# Substitutions in a minibinder for acyloxyacyl hydrolase

The target is acyloxyacyl hydrolase from Rhodobacterales.

Target sequence: MMRAGWRAAAVLALVLLAPAASGEERRSYSLFTGILTDNTWEDYFLTPWETDPQDPGFLGVALTQPLGRGFETRFGEIRWEVEFQIVRHTGVQSNWEFNLPVTARLVPEEPLLGLFDTAAFGIGPSLADKPPALEKMRGGEAQKAQVYWFAEVEHRSRSRDCCSLFARIHHRSDAYGAIGEGGSSNGLVLGLRSSF

Starting binder sequence: NKEEEENDELIEEAAELFVKVVLALPENDDEAKERLEGRSEDMFDAAMRAARKTKNPKMAKELRGIAAVFAFLAFVLKHHR

In silico complex, binder last:
């Protein structure tokens, strides 16, 4: 009986192969790069001049699947997505990371600050293939139920409807524990997204 | 130990429920989404209770993270139907 392995493969295939629920939302893929920092994510906004990049850089690829049925708010439309990421950390933290956030994407009627066509927040499970160096304080349990979240702003191409640039805070650890207490990694990300 | 085993079982239940929610969201079955919203709220409550009970601060932080995920999923399910 191959139930667990077969079900995981079937689930992934169904998510990746299913048409968008409402028919107009396109899948996208992303390529992104980032750096880990020794800062809490709050410090990126409060004391940005104290941002301290760490040697570990990372590269990632992602596939984003729309989940359909957005809803309107006074700030714009919220659209739902799920995203699968594969992240390769290099340098002093050398490992693979796999993330599966469910995402809320705000599409305002006018770009935020005249620049950001959407903003997003996603959260979901995270798995690392071995304890990351910056998370070793977790005693070798880095592969258990870790949580990943990101906050993102996106600038869509004005001339090509497929494509966008985004920036993220990339965070792995407890999203709602003590604010700013990670015991974990925080990173700054730039990426390119192409829908199709 | 037994507390660690109970928490590991809760974590496995959370993973299974997460997958069920993701698979259900694109489907056109609002009654299933309503039931999954309730299960997500129950998982939030269970994870928060386990986080308060455990003596392991690392486990407590992870359980609060699980709770945060399911609070979010309950919100998604409420507004996806």
């Amino acid at each position: 009986m191959m139930r667990a392995g077969w079900r995981a493969a079937a689930v992934l295939a169904l998510v990746l192969l299913a048409p968008a629920a409402s028919g107009e939302e396109r899948r996208s893929y992303s390529l992104f790069t980032g750096i880990l920092t020794d800062n809490t994510w709050e410090d990126y906004f409060l004391t940005p001049w104290e941002t301290d990049p760490q040697d570990p850089g990372f590269l990632g690829v992602a596939l984003t699947q729309p989940l359909g049925r957005g809803f309107e708010t006074r700030f714009g439309e919220i659209r739902w997505e799920v995203e699968f990421q594969i992240v390769r950390h290099t340098g002093v933290q050398s490992n693979w990371e796999f993330n599966l956030p469910v995402t809320a994407r705000l599409v305002p009627e006018e770009p935020l600050l005249g620049l950001f066509d959407t903003a997003a927040f996603g959260i979901g499970p995270s798995l690392a293939d071995k304890p990351p160096a910056l998370e070793k304080m977790r005693g070798g349990e880095a592969q258990k139920a870790q949580v990943y979240w990101f906050a993102e702003v996106e600038h869509r191409s004005r001339s090509r409807d497929c494509c966008s640039l985004f920036a993220r805070i990339h965070h792995r650890s407890d999203a709602y524990g003590a604010i700013g207490e990670g015991g974990s990694s925080n990173g700054l990300v730039l990426g390119l997204r192409s829908s199709f | 130990n037994k507390e660690e085993e109970e928490n590991d079982e809760l974590i496995e239940e959370a993973a299974e429920l997460f997958v069920k929610v993701v698979l259900a969201l694109p489907e056109n079955d609002d009654e299933a989404k309503e039931r999954l919203e309730g299960r997500s709220e129950d998982m939030f409550d269970a994870a928060m209770r386990a986080a308060r009970k455990t003596k392991n601060p690392k486990m407590a932080k992870e359980l609060r993270g699980i709770a945060a995920v399911f609070a979010f999923l309950a919100f998604v399910l409420k507004h996806h139907r």

All structures and binding outcomes here come from computed models of the complex, not from measurements.

## Pro26 to Tyr

Looking at Pro26 to Tyr, the predicted binding verdict is strongly favorable. Proline, in binder helix 1, only grazes target Ala21 and Leu67. Tyrosine rests against target Gln65 and hydrogen-bonds to the Pro19 backbone, so its reach and polar tip probably both help. This becomes the best design so far.

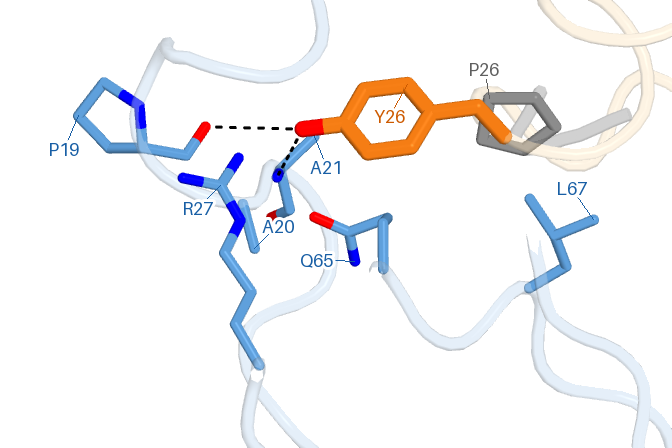
Pro26 to Tyr near target Pro19 and Gln65, with the old side chain gray, the new one orange and target residues blue. Only one of the repeated predictions is pictured each time, with dashes for its possible hydrogen bonds; the discussion ignores those that don't recur across predictions.

## Leu23 to Arg and Phe72 to Glu

Here Leu23 to Arg and Phe72 to Glu are examined together. Predicted binding is greatly diminished. Binder position 23 skims target Val15 either way. In helix 3, Phe72 lies against target Val102, Ala104, Phe121 and Ile123; glutamate keeps only Val102 and Ile123, and the binder shifts. A charge on this nonpolar patch is a likely cost, though neither substitution is isolated.

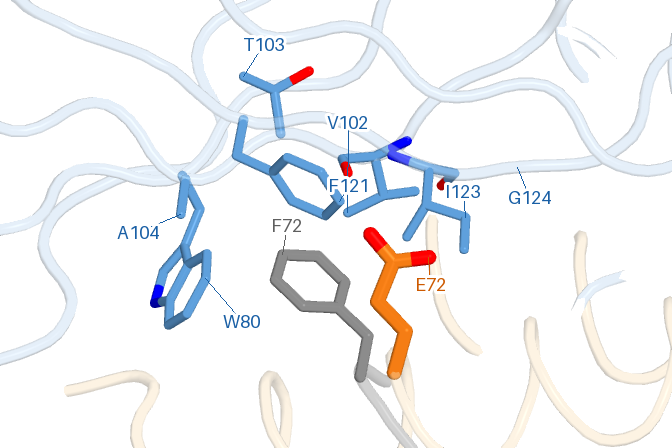
Phe72 to Glu among target Val102, Ala104, Phe121 and Ile123.

## Tyr26 to Phe and His79 to Leu

Were the binder to take on Tyr26 to Phe and His79 to Leu, the expected result would be a large loss of binding. Phenylalanine lacks the hydroxyl that can bond to target Pro19, and leucine replaces a helix 3 ring that meets target Phe71. Either could matter, but the candidate cannot be placed reliably, so its contacts are unknown.

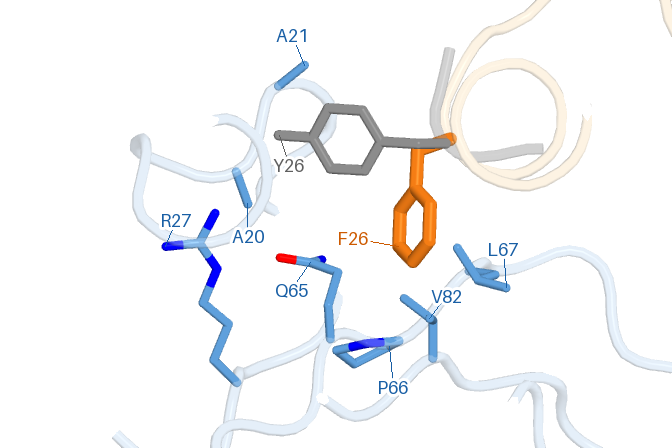
Tyr26 to Phe, overlaid on the earlier design's pose, near target Ala21, Gln65 and Leu67.

## Phe18 to Trp, Lys61 to His and Phe72 to Ile

All told, the candidate with Phe18 to Trp, Lys61 to His and Phe72 to Ile is predicted to bind far more weakly. Beforehand, Phe18 in helix 1 fits against target Leu100, Val102, Gly124 and Pro125, while binder Lys61 makes only glancing contact. Enlarging one aromatic ring and removing another may spoil the fit, but no dependable arrangement emerges to show this.

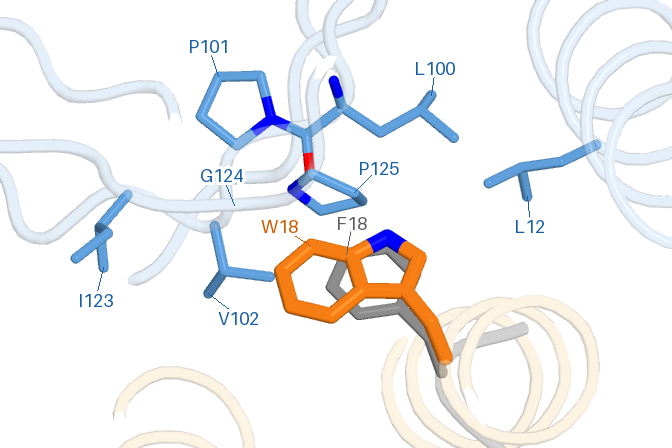
Phe18 to Trp beside target Leu100, Val102, Gly124 and Pro125.

## Met59 to Asp, Lys61 to His and His80 to Asn

If Met59 to Asp, Lys61 to His and His80 to Asn are made, the binder is expected to bind much worse. In helix 3, aspartate loses methionine's packing against target Lys144, and position 61 stays peripheral. In the binder's tail, Asn80 still bonds to target backbone and touches Trp80, but gives up histidine's packing against Leu67 and Arg69. The blame cannot be apportioned.

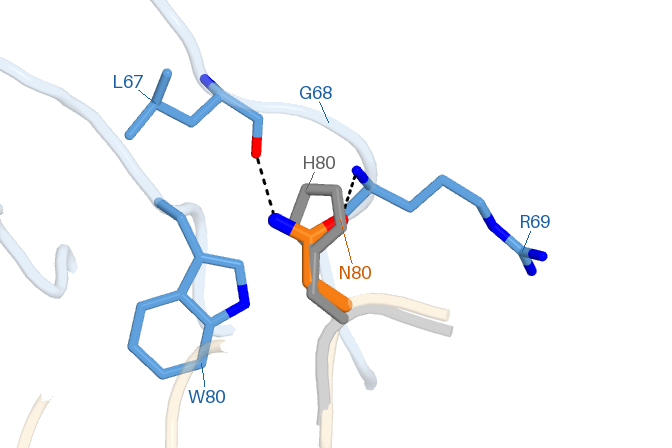
His80 to Asn beside target Leu67, Gly68, Arg69 and Trp80.

## Glu62 to Gln and Leu73 to Gln

For Glu62 to Gln with Leu73 to Gln, both in helix 3, the computed verdict is strongly unfavorable. Binder position 62 makes only faint contact before and after. Leu73 sits against target Val102, which glutamine scarcely reaches. A polar amide facing that hydrophobic strand seems the likelier problem.

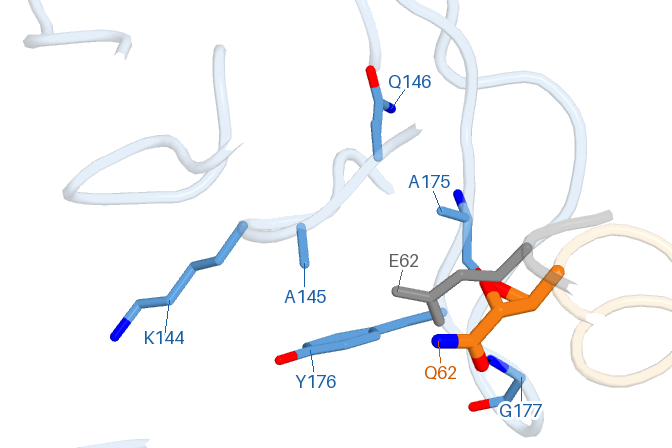
Glu62 to Gln near target Lys144, Ala145 and Ala175.

## Lys33 to Tyr and Ala68 to Met

Here Lys33 to Tyr is paired with Ala68 to Met, and modelled binding is diminished. Tyrosine removes a helix 2 positive charge near target Arg69 but finds no lasting contact. Methionine, in helix 3, brushes target Ile123 just as alanine does. These local changes explain little; elsewhere, binder Phe18 and His80 lose some contact.

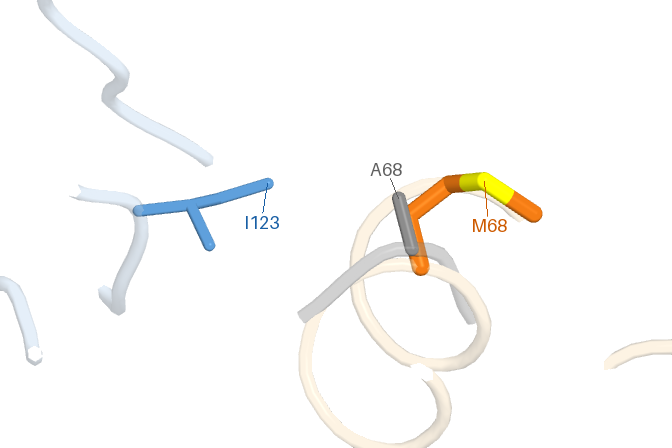
Ala68 to Met beside target Ile123.

## Glu12 to Asn, Val22 to Ile and Leu73 to Val

Were Glu12 to Asn, Val22 to Ile and Leu73 to Val adopted, predicted binding would fall sharply. The original residues meet target Ala4, Val82 and Val102, respectively. Even one carbon added or removed can upset close packing, but this candidate's placement is too uncertain to identify a cause.

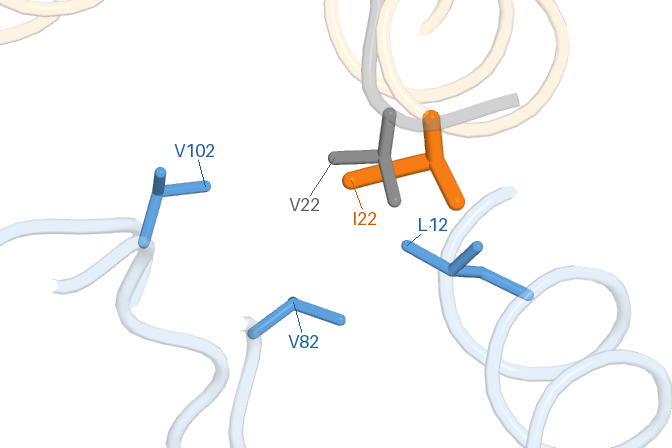
Val22 to Ile, overlaid on the earlier design's pose, near target Leu12, Val82 and Val102.

## Glu16 to Gly and Lys33 to Gln

All told, the candidate with Glu16 to Gly and Lys33 to Gln is predicted to bind about as well. Glycine gives up a marginal helix 1 contact with target Ala4. Glutamine removes the like charge near target Arg69, while binder His80 loses its bond to target Gly68. Small effects may cancel, and neither substitution is kept.

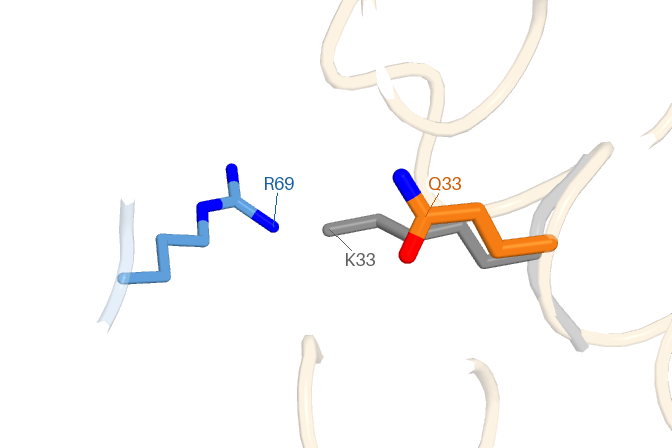
Lys33 to Gln beside target Arg69.

## Ile66 to Thr

If Ile66 to Thr is made, the binder is predicted to bind far worse. Ile66, in helix 3, only brushes target Val147, yet with threonine no trustworthy complex emerges. That contact does not explain the loss. Perhaps isoleucine supports the binder's own fold in a way the smaller, more polar threonine cannot.

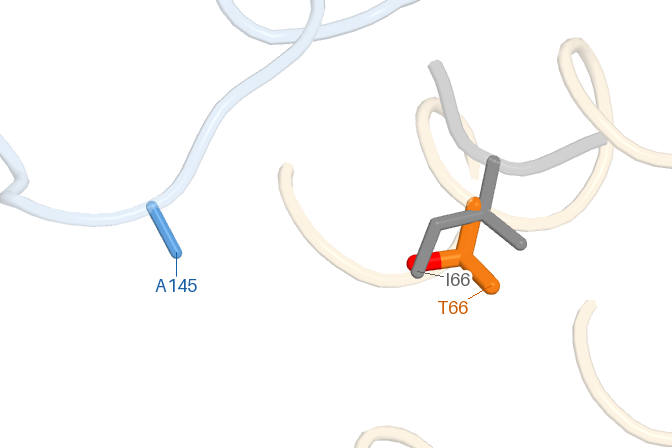
Ile66 to Thr near target Ala145.

## Phe18 to Tyr, Tyr26 to Leu and His80 to Ser

Looking at Phe18 to Tyr, Tyr26 to Leu and His80 to Ser together, the predicted verdict is favorable. Tyr18 keeps most of the ring's packing and adds hydrogen bonds to the backbone of target Leu100 and Val102. Leu26 trades target Pro19 and Gln65 for nonpolar contact with Val15 and Leu67. Ser80 gives up histidine's backbone bonds and hardly reaches target Trp80.

The new hydroxyl at 18 is a plausible source of the gain, though it is not tested alone. All three substitutions enter the best design so far.

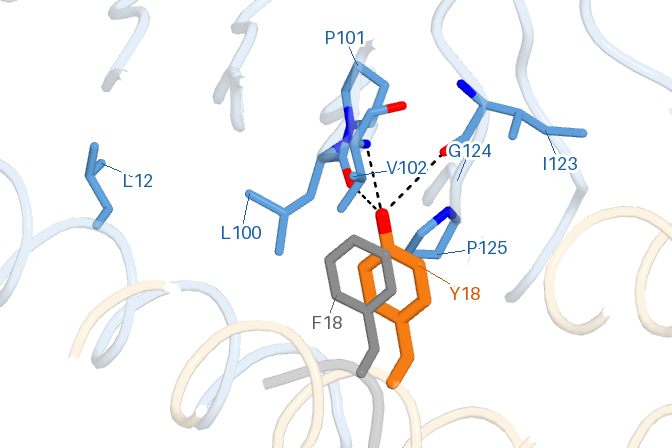
Phe18 to Tyr beside target Leu100, Val102, Gly124 and Pro125.

## Tyr18 to Phe and Leu25 to Val

Here Tyr18 to Phe and Leu25 to Val are examined. Computed binding is greatly diminished, and no reliable placement is found. Phenylalanine cannot make the hydroxyl's bonds, and valine shortens a helix 1 side chain that meets target Leu67. Earlier designs accommodate Phe18, so Val25 or the changed background probably contributes.

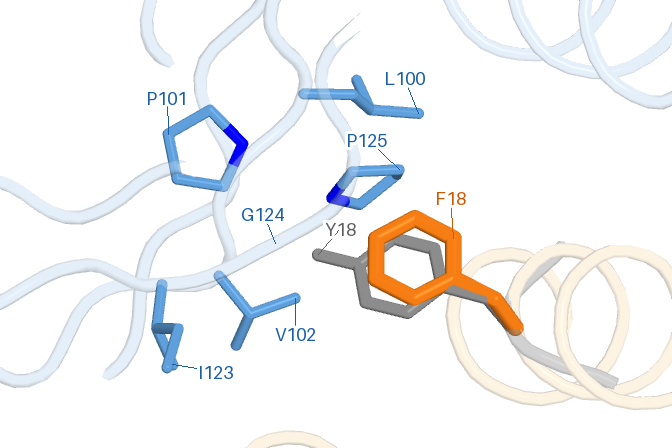
Tyr18 to Phe, overlaid on the earlier design's pose, near target Leu100, Val102 and Pro125.

## Glu12 to Thr and Ser80 to Asn

Were the binder to take on Glu12 to Thr and Ser80 to Asn, a loss of binding would be expected. Neither residue at 12 holds a stable target contact in this background. Asn80 gains a bond to the target's Gly68 backbone and packing against its Trp80. The contacts do not explain the decline, a reminder that added interactions need not improve a design.

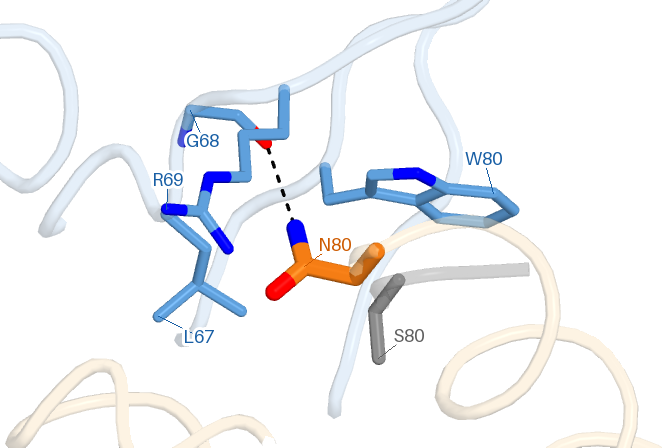
Ser80 to Asn near target Gly68 and Trp80.

## Glu16 to Ile and Val76 to Leu

Overall, the candidate with Glu16 to Ile and Val76 to Leu is modelled as binding much more weakly. Glu16 now forms a salt bridge with target Arg7, which isoleucine cannot replace. In helix 3, Leu76 meets target Trp80 and Val102 as valine does. The lost charge pair, the extra bulk or both may be responsible.

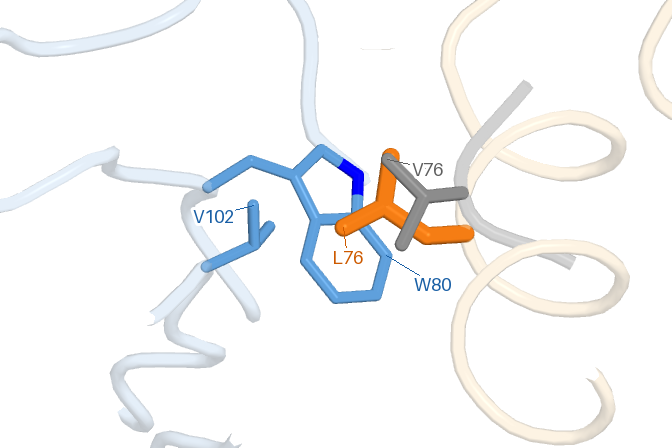
Val76 to Leu beside target Trp80 and Val102.

## Val19 to Asp

If Val19 to Asp is made, the binder is predicted to bind about equally well. Valine, in helix 1, lightly touches target Ala8 and Val11, whereas aspartate leans against target Arg7. That positive neighbor may make the acid tolerable. Val19 stays.

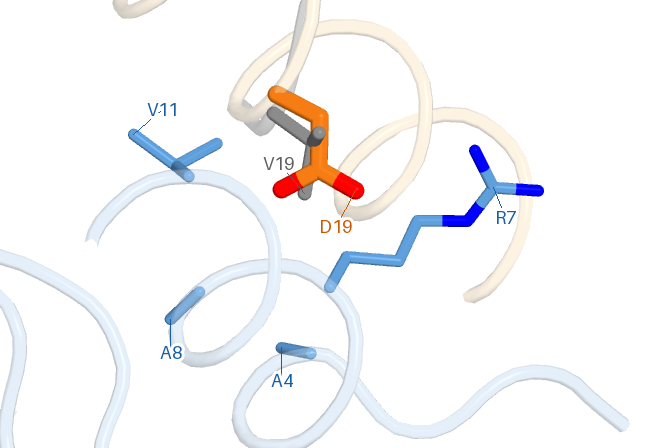
Val19 to Asp near target Arg7, Ala8 and Val11.

## Leu26 to Tyr and Glu62 to Leu

For Leu26 to Tyr with Glu62 to Leu, the predicted verdict is favorable. Tyr26 regains its bond to the target's Pro19 backbone and nestles among target Val15, Ala18, Ala21 and Gln65. Binder position 62 moves its contact from target Ala142 to Gln146. Tyrosine's earlier gain over proline suggests it helps here, but leucine's share is unresolved. Both join the best design so far.

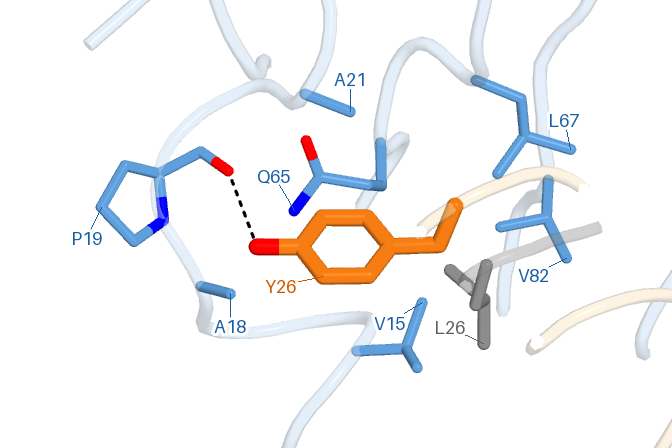
Leu26 to Tyr among target Val15, Ala18, Pro19, Ala21 and Gln65.

## Ala68 to Val

Here Ala68 to Val is examined. Predicted binding is essentially unaffected. Alanine rests against target Ala175, while valine only skims target Ile123. The extra bulk appears to buy nothing, and Ala68 stays.

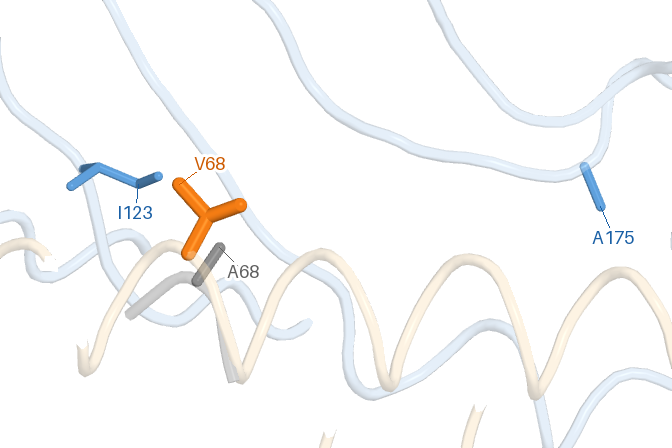
Ala68 to Val near target Ile123 and Ala175.

## The overall best design

The best design carries Phe18 to Tyr, Pro26 to Tyr, Glu62 to Leu and His80 to Ser. It is predicted to bind far better than the start, with a confidently modelled interface.

Final binder sequence: NKEEEENDELIEEAAELYVKVVLALYENDDEAKERLEGRSEDMFDAAMRAARKTKNPKMAKLLRGIAAVFAFLAFVLKHSR

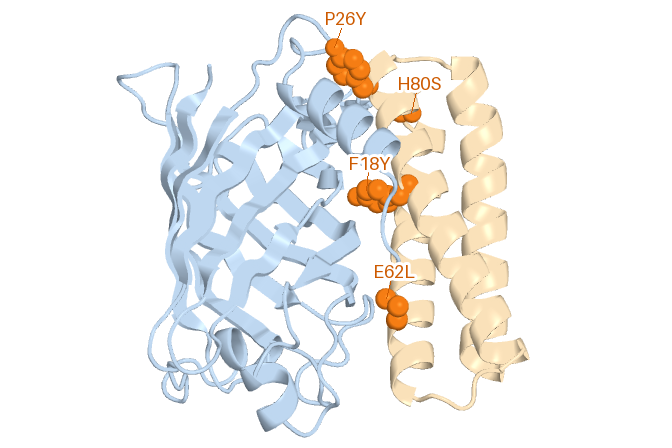
The whole final complex, with the target pale blue, the binder pale orange and side chains that differ from the start as orange spheres.

## What this target wants from a binder

The predictions favor a hydrophobic face on binder helices 1 and 3, with tyrosines at 18 and 26 that combine ring packing with hydrogen bonds to target backbone. Tyr26 has the most direct support, although leucine is workable there. Binder Val22 and Leu25 add nonpolar contact with target Val82 and Leu67.

On helix 3, the favored residues are an aromatic Phe72, for the patch around target Val102 and Phe121, and aliphatic Val69 and Leu73 beside it. Binder Phe75, Val76 and His79 cover target Phe71 and Trp80. Charges suit places with a partner: binder Asp30 pairs with target Arg69, and binder Arg64 with target Asp174. Binder positions 19 and 68 allow some variation, and a small serine suffices at 80.

The predictions argue against threonine at 66. They also disfavor candidates with polar or smaller side chains at 72 or 73, tryptophan at 18 or asparagine at 80, though those warnings rest on combined substitutions and are less certain.